# Fitting a minibinder to a bacterial HIT domain-containing protein

This site on a bacterial HIT domain-containing protein posed a problem of mixed chemistry. Acidic side chains and histidines, many on loops, lay beside a helix bearing alanines and aromatic rings. A binder had to accommodate charged groups, which are costly to strip of water without a partner, alongside nonpolar surface, which rewards close fit.

Target sequence: MSEFELDSRLATDSVLVAEGPLSQVRLMNDERFPWLVLVPRLAGVTEWIELDGEQQDKLRTELNRACKALKGADGVEKINIGALGNIVRQLHFHVIGRHDGDPAWPGPVWGSGPAHRYEAAALDQHVAYWKERLGYPAHT

Starting sequence of the 79-residue helical minibinder: SKELTEEAKEDFLKVLERFYRHNHKKKGFSFDNPSVRRTLRPHLRVIVSAHGQDFTEEEFEEQFEKVIEEYRRERRRRQ

This is the structural model for those sequences.
């Protein structure tokens, strides 16, 4: 029986910020956008419709929390939510803060050029920032 | 204090340098561009939070402008 394992591309391209009831919440390593990704900790799941009702409710709550954290942050006018999965098959939801004139506006962030990675110290600061704003308890 | 700590200022100058390096050749890039400034503001918010500083909105705007202008003067001296 396989256990949940984070896809290697997600592991390479993002850093863990927090754990929700169902999902890891991760920060994409691209300083052009405030960009969170939710990855349900479920082995072999590739599509939203594979989640049962309780799992969908948990993910909906996690998506709402990510949206509120982003929408309340400086420089965010609009939230984009998406699940693509054409390359990374593991189910994951992007939640991205956008504004008029951002580096990809008005298009999607995918295909908008190479990621601009944070420097390590800046990445740590942003991880701490989003962890605090998401507000998940350290122990539950 | 109503000014950024020296460490916070240095962190933001590094952000400005990275954004300049990635974007200065793109058509329409300028630190006077409101869209560029809107992209940059969250970075200073994170830095201020990381250093435990507490600014009013007016104080934040003053430091944001001051450090950007300091960076622009530095770039002009290099040219």

All structures and outcomes here were model predictions, and none was tested experimentally. Each candidate was made by mutating the incumbent, the best binder so far, and was compared with it.

## 1. Arg18Trp/Arg38Tyr/Arg41Asn

The Arg18Trp/Arg38Tyr/Arg41Asn variant was predicted to bind the target far worse than the starting design. Binder Arg18, on helix 1, had formed salt bridges with target Glu31 and Glu119. On helix 2, Arg38 had paired with target Glu77 and Arg41 with target Asp74.

The candidate could not be placed reliably, so its contacts were unknown. Removing positive charges that faced carboxylates was a plausible cause, though no single mutation could be blamed.

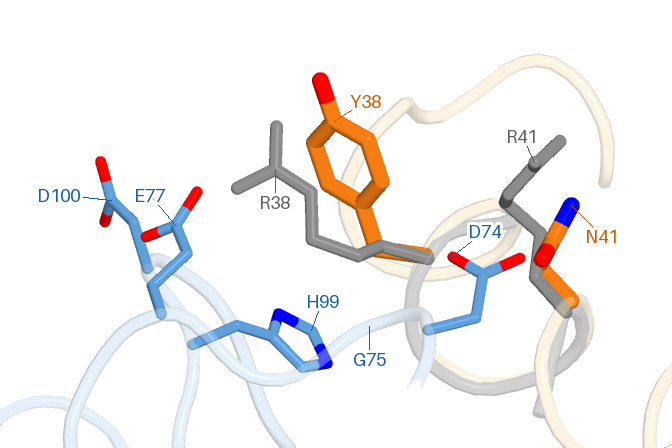
Arg38Tyr and Arg41Asn, overlaid on the earlier design's pose near target Asp74, Glu77 and His99, with old side chains gray, new ones orange and target residues blue. These views use one predicted model apiece and draw its polar contacts as dashes; only those that persist from model to model count as bonds in the text.

## 2. His22Gln/Thr39Val/Ser49Gly

Against the incumbent, His22Gln/Thr39Val/Ser49Gly lost heavily on predicted affinity. Binder His22, on helix 1, had rested against target His116 and hydrogen-bonded to it. On helix 2, Thr39 had hydrogen-bonded to target His99, and Ser49 had touched target Tyr129.

No trustworthy binding arrangement emerged. The mutations removed a ring and a hydrogen-bonding hydroxyl and put flexible glycine into a helix, any of which might have contributed.

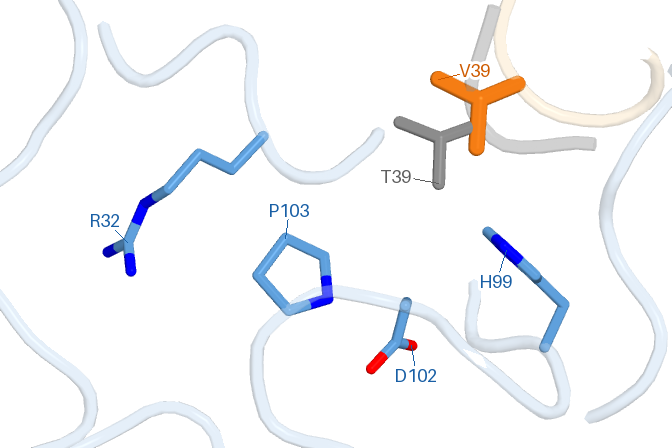
Thr39Val with target Arg32, His99, Asp102 and Pro103.

## 3. Arg45Lys/Ala50Leu/Phe60His

Computed affinity fell steeply after Arg45Lys/Ala50Leu/Phe60His. On binder helix 2, Arg45 had formed a salt bridge with target Asp74, and Ala50 had sat against target Gln125. Phe60, on helix 3, had only grazed target Asp74.

The variant's position on the target was uncertain. Lysine kept the charge but lacked arginine's broad hydrogen-bonding group, leucine needed more room, and histidine might have disturbed the binder's own packing. These possibilities could not be separated.

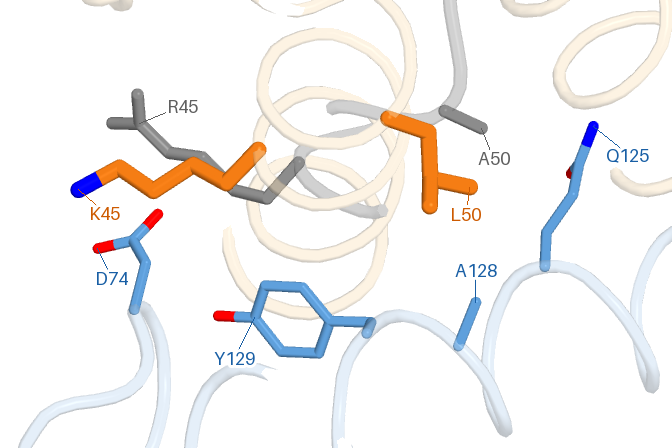
Arg45Lys and Ala50Leu with target Asp74, Gln125, Ala128 and Tyr129.

## 4. Arg18Lys/Arg45Gln/Val46Ser

Arg18Lys/Arg45Gln/Val46Ser, placed in the incumbent, shifted modelled binding sharply for the worse. Besides altering two salt-bridging arginines, it replaced binder Val46, which had nestled among Gln125, His126 and Tyr129 on the target helix.

The model found no dependable placement. Glutamine could not supply a charge for target Asp74, and serine offered little nonpolar surface, so several interactions may have weakened together.

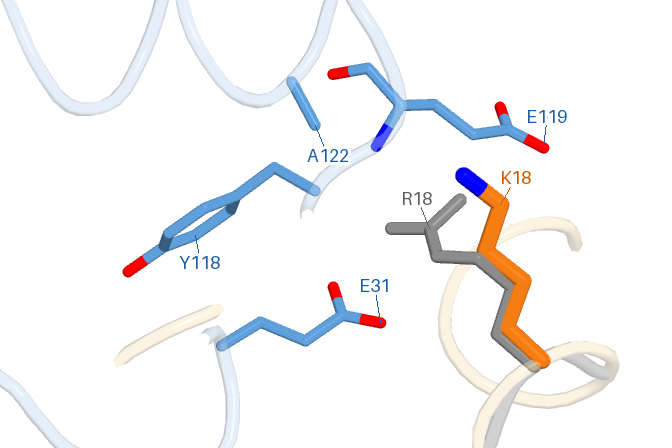
Arg18Lys, overlaid on the earlier design's pose, with target Glu31, Tyr118, Glu119 and Ala122.

## 5. Pro42Lys

The predicted outcome of Pro42Lys was a large loss of binding. Binder Pro42, on helix 2, had lain at the edge of contact with target Asp74 and Gly75. Lysine pressed against Gly75 and hydrogen-bonded to target His99, while binder Ser35 gained hydrogen bonds to target His99 and Gly101.

However, binder Arg41 lost its salt bridge and packing with target Asp74, and the lysine formed no salt bridge of its own. An unpaired charge may have cost more than the new hydrogen bonds returned.

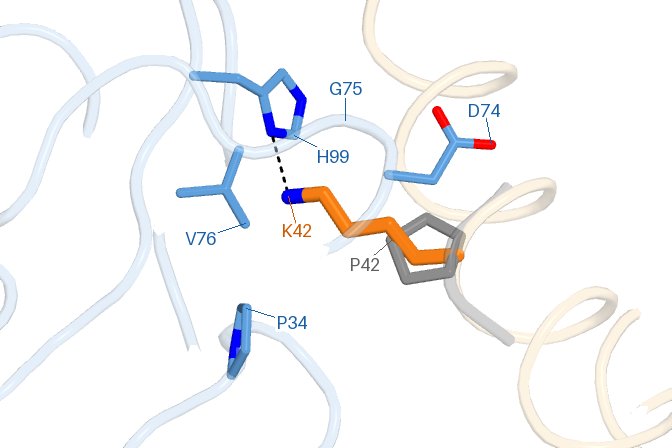
Pro42Lys with target Pro34, Asp74, Gly75 and His99.

## 6. Val46Ile

The Val46Ile variant was expected to bind the target less well. Isoleucine met the same target residues as valine, Gln125, His126 and Tyr129, while the distant salt bridge from binder Arg18 to target Glu119 disappeared. The extra carbon may have nudged the binder out of a snug fit, but the contacts alone did not settle the cause.

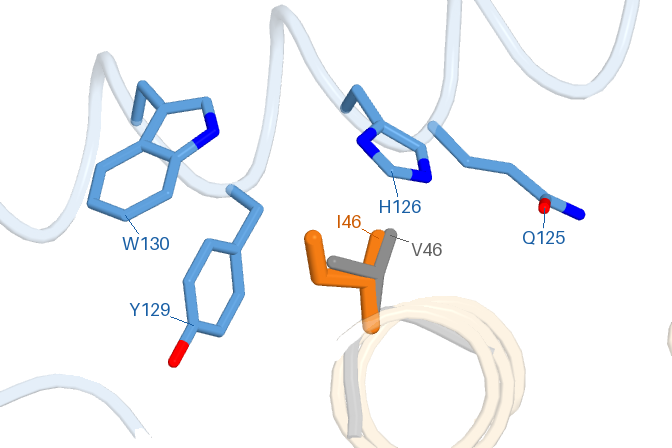
Val46Ile with target Gln125, His126, Tyr129 and Trp130.

## 7. Thr39His

Against the incumbent, Thr39His roughly tied on predicted affinity. The hydrogen bond to target His99 gave way to packing against target Arg32, and binder Pro42 settled against target Asp74. Binder Arg18 lost its hold on target Glu119, and binder Phe19 drew away from target Glu31.

Gains and losses apparently balanced, suggesting that neither the threonine's hydrogen bond nor the Glu119 salt bridge was indispensable. The starting design remained the incumbent.

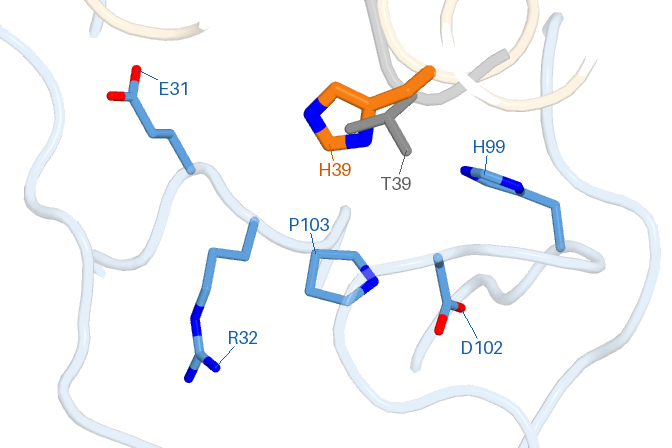
Thr39His with target Glu31, Arg32 and His99.

## 8. Arg18Trp/Arg38Tyr/Val46Thr

Following Arg18Trp/Arg38Tyr/Val46Thr, modelled affinity decreased greatly, and no credible complex emerged. As in candidate 1, neutral rings replaced the arginines facing target Glu31, Glu119 and Glu77. Keeping binder Arg41 did not rescue that pair, although threonine added another possible cost by bringing a hydroxyl into valine's packing site on the target helix.

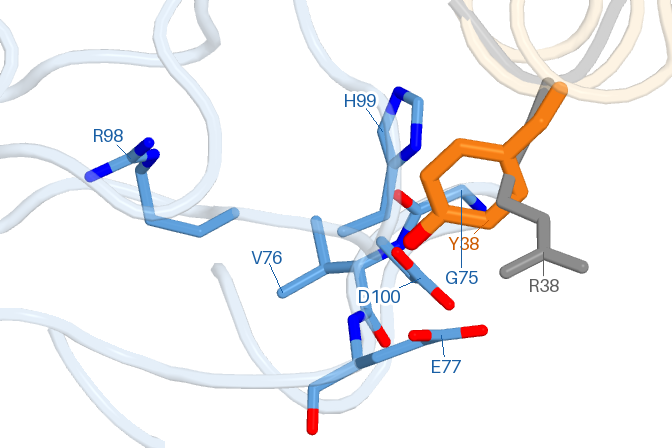
Arg38Tyr, overlaid on the earlier design's pose, with target Glu77, Arg98, His99 and Asp100.

## 9. Ser49Phe

Ser49Phe shifted predicted binding favorably. Where the binder's serine had reached only target Tyr129, phenylalanine lay across Ala128, Tyr129 and Glu132 on the target helix.

The ring probably buried surface that serine had left exposed, outweighing a lost contact between binder Phe19 and target Glu31. Because the mutation came alone, the gain could be assigned to it. This candidate became the incumbent, and Phe49 was carried forward.

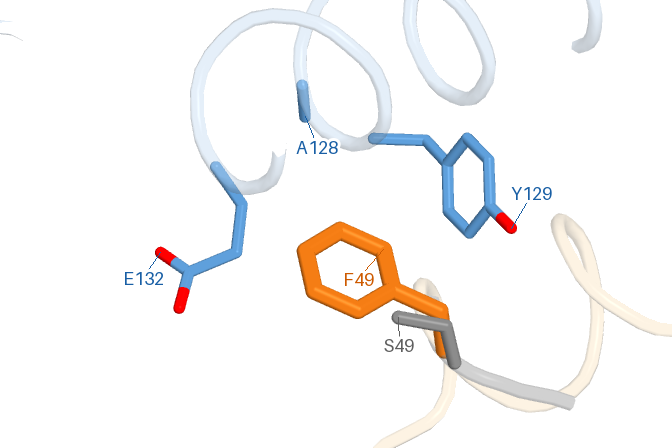
Ser49Phe with target Ala128, Tyr129 and Glu132.

## 10. Arg18Glu/His22Gln/Ala50Gly

Arg18Glu/His22Gln/Ala50Gly brought a severe loss of computed binding, with no reliable placement on the target. Glutamate put a negative charge where binder Arg18 had faced target Glu31 and Glu119, making repulsion a likely contributor. The candidate also gave up the ring beside target His116 and the methyl group against target Gln125, so charge reversal was not the only suspect.

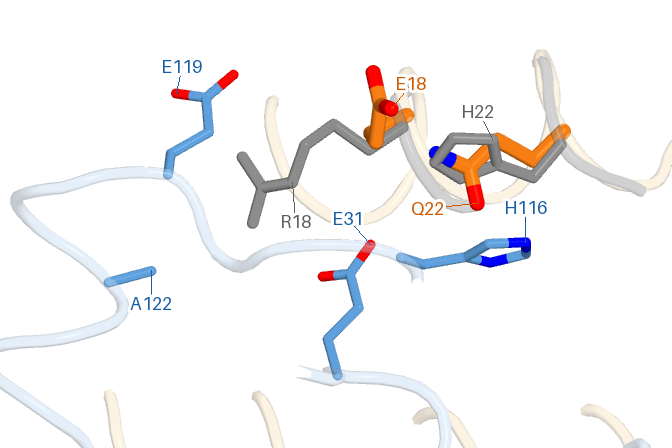
Arg18Glu and His22Gln with target Glu31, His116, Glu119 and Ala122.

## 11. Asp11Glu/Arg18Asn/His43Lys

The Asp11Glu/Arg18Asn/His43Lys variant bound the target worse, according to the prediction. On binder helix 1, Glu11 preserved aspartate's hydrogen bond to target Gln125. Asn18 hydrogen-bonded to target Glu31 in place of a salt bridge and no longer reached target Glu119. On helix 2, Lys43 kept histidine's hydrogen bond to the Glu31 backbone but lost its packing against target His126.

Binder Pro42 gained contact with target Asp74. Even so, preserving hydrogen bonds apparently did not compensate for the lost charge pairing and ring packing.

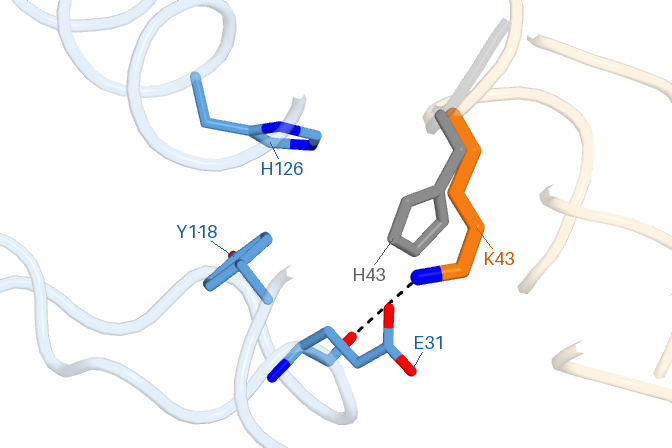
His43Lys with target Glu31, Tyr118 and His126.

## 12. Phe49Tyr

Against the incumbent, Phe49Tyr lost on expected affinity. Tyrosine covered the same target residues, Ala128, Tyr129 and Glu132, so the contacts did not explain the difference. Its hydroxyl gained no hydrogen bond to the target and may have paid a price for shedding water.

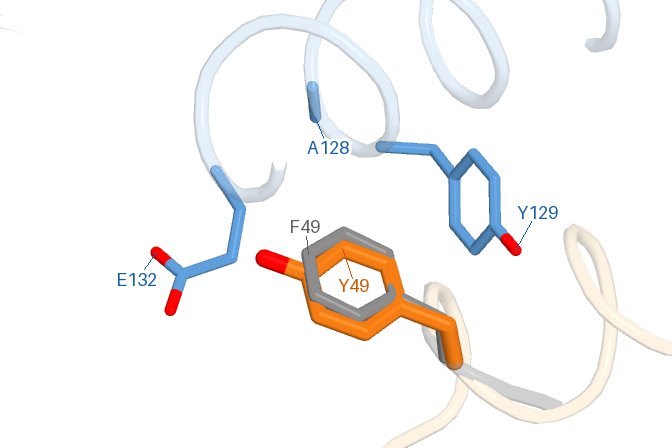
Phe49Tyr with target Ala128, Tyr129 and Glu132.

## 13. His22Tyr

Predicted affinity was about maintained after His22Tyr. The binder's tyrosine leaned on target His116 as histidine had, suggesting that this loop contact accepted either ring. With no clear advantage, the mutation was not kept.

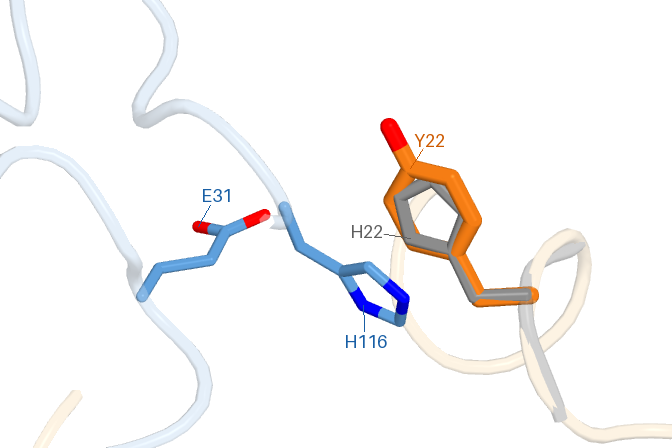
His22Tyr with target Glu31 and His116.

## 14. Asp11Ser/Arg38Leu/Pro42Asn

In the incumbent, Asp11Ser/Arg38Leu/Pro42Asn moved modelled binding strongly downward. Binder Ser11 only brushed target Gln125, losing aspartate's hydrogen bond. Leu38 rested on target Gly75 and His99 but forfeited arginine's salt bridge to Glu77 and its hydrogen bond to the Asp100 backbone.

Binder Asn42 hydrogen-bonded to the backbone of target Asp74, Ser35 gained hydrogen bonds to target His99 and Gly101, and Phe19 returned to target Glu31. These additions were insufficient, perhaps because none replaced the charge pair.

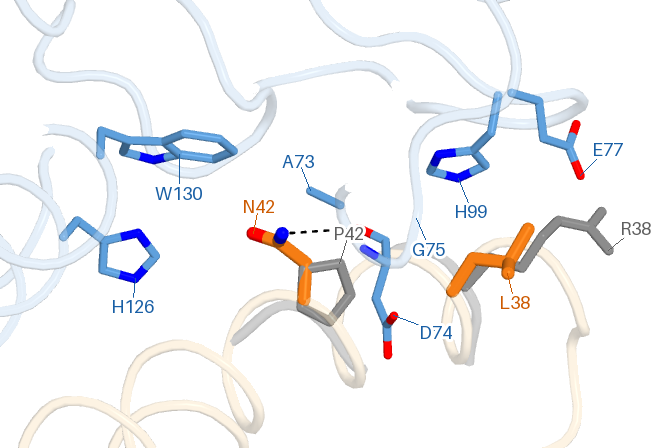
Arg38Leu and Pro42Asn with target Asp74, Gly75, Glu77 and His99.

## 15. Asp11Glu/Arg38Gln/Val46Thr

The computed result of Asp11Glu/Arg38Gln/Val46Thr was a major loss of binding, and the complex could not be modelled with confidence. Binder Glu11 had been able to reach target Gln125 in candidate 11. Suspicion therefore fell more on neutral glutamine facing target Glu77 and polar threonine against the target helix, though neither was tested alone.

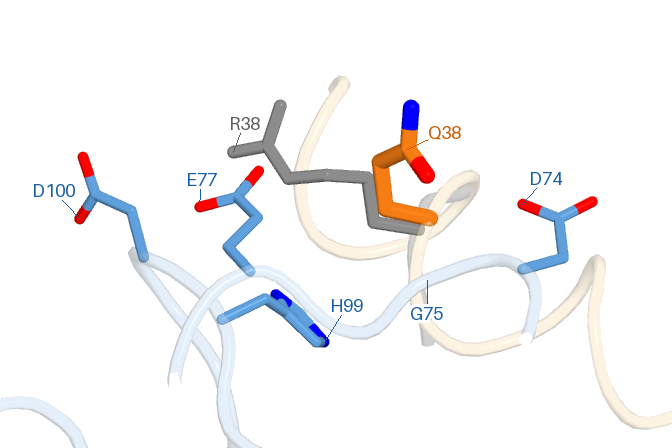
Arg38Gln, overlaid on the earlier design's pose, with target Glu77, His99 and Asp100.

## 16. His22Trp/Ser35Gly/Pro42Phe

The His22Trp/Ser35Gly/Pro42Phe variant was predicted to bind the target better. Binder Trp22 kept a ring against target His116, while Gly35, on helix 2, only skimmed the target around Gly101, where serine had packed. Phe42 reached well beyond proline, fitting among target Pro34, Ala73, His126, Tyr129 and Trp130. Binder Phe19 regained target Glu31, and Arg38 lost its hydrogen bond to the backbone of target Asp100.

Filling that largely nonpolar pocket was an attractive explanation, consistent with the poor showing of candidates carrying Lys42 or Asn42. Still, no variant isolated phenylalanine's contribution. All three mutations were kept.

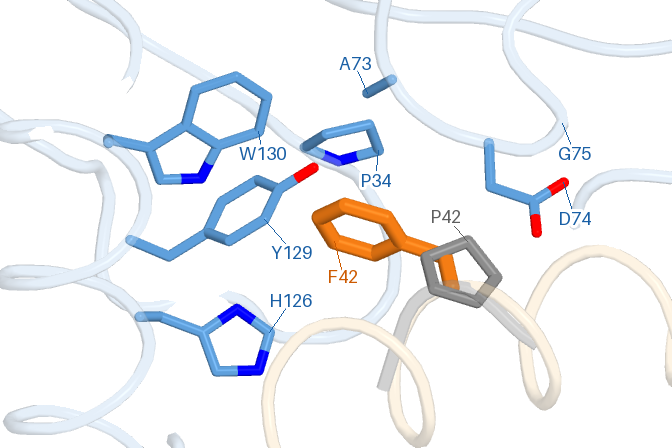
Pro42Phe with target Pro34, Ala73, His126, Tyr129 and Trp130.

## The resulting design

Candidate 16 was the best overall, carrying His22Trp/Ser35Gly/Pro42Phe/Ser49Phe. It was predicted to bind far better than the starting design, and its interface was modelled with confidence.

Final sequence: SKELTEEAKEDFLKVLERFYRWNHKKKGFSFDNPGVRRTLRFHLRVIVFAHGQDFTEEEFEEQFEKVIEEYRRERRRRQ

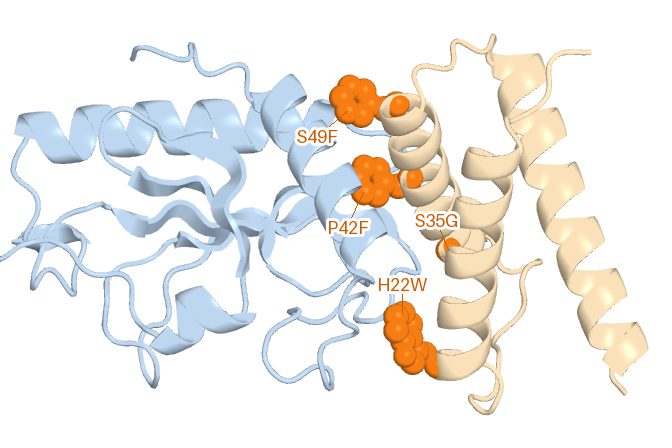
The whole final complex, with the target pale blue, the binder pale orange and side chains differing from the start as orange spheres.

## What this target wanted from a binder

The predictions favored nonpolar packing from binder helix 2 against the target helix. Phenylalanine at position 49 had the most direct support, outperforming serine and tyrosine. Valine was preferred to isoleucine at 46, Ala50 sat against target Gln125, and Phe42 filled the neighboring pocket as part of a successful combination.

They also favored keeping binder arginines opposite the target's acids: Arg18 at Glu31 and Glu119, Arg38 at Glu77, and Arg45 at Asp74. Every candidate replacing one fared worse, though always alongside other mutations. Binder Asp11, Phe19 and His43 supplied supporting contacts with target Gln125, Glu31 and His126. Position 22 accommodated different aromatic rings against target His116, and position 39 accepted threonine or histidine.

The models argued against lysine at binder position 42, extra bulk at 46 and a ring hydroxyl at 49. More tentatively, they disfavored polar side chains at 46 and neutral or acidic replacements for those arginines. New hydrogen bonds alone were no assurance of a predicted gain in affinity.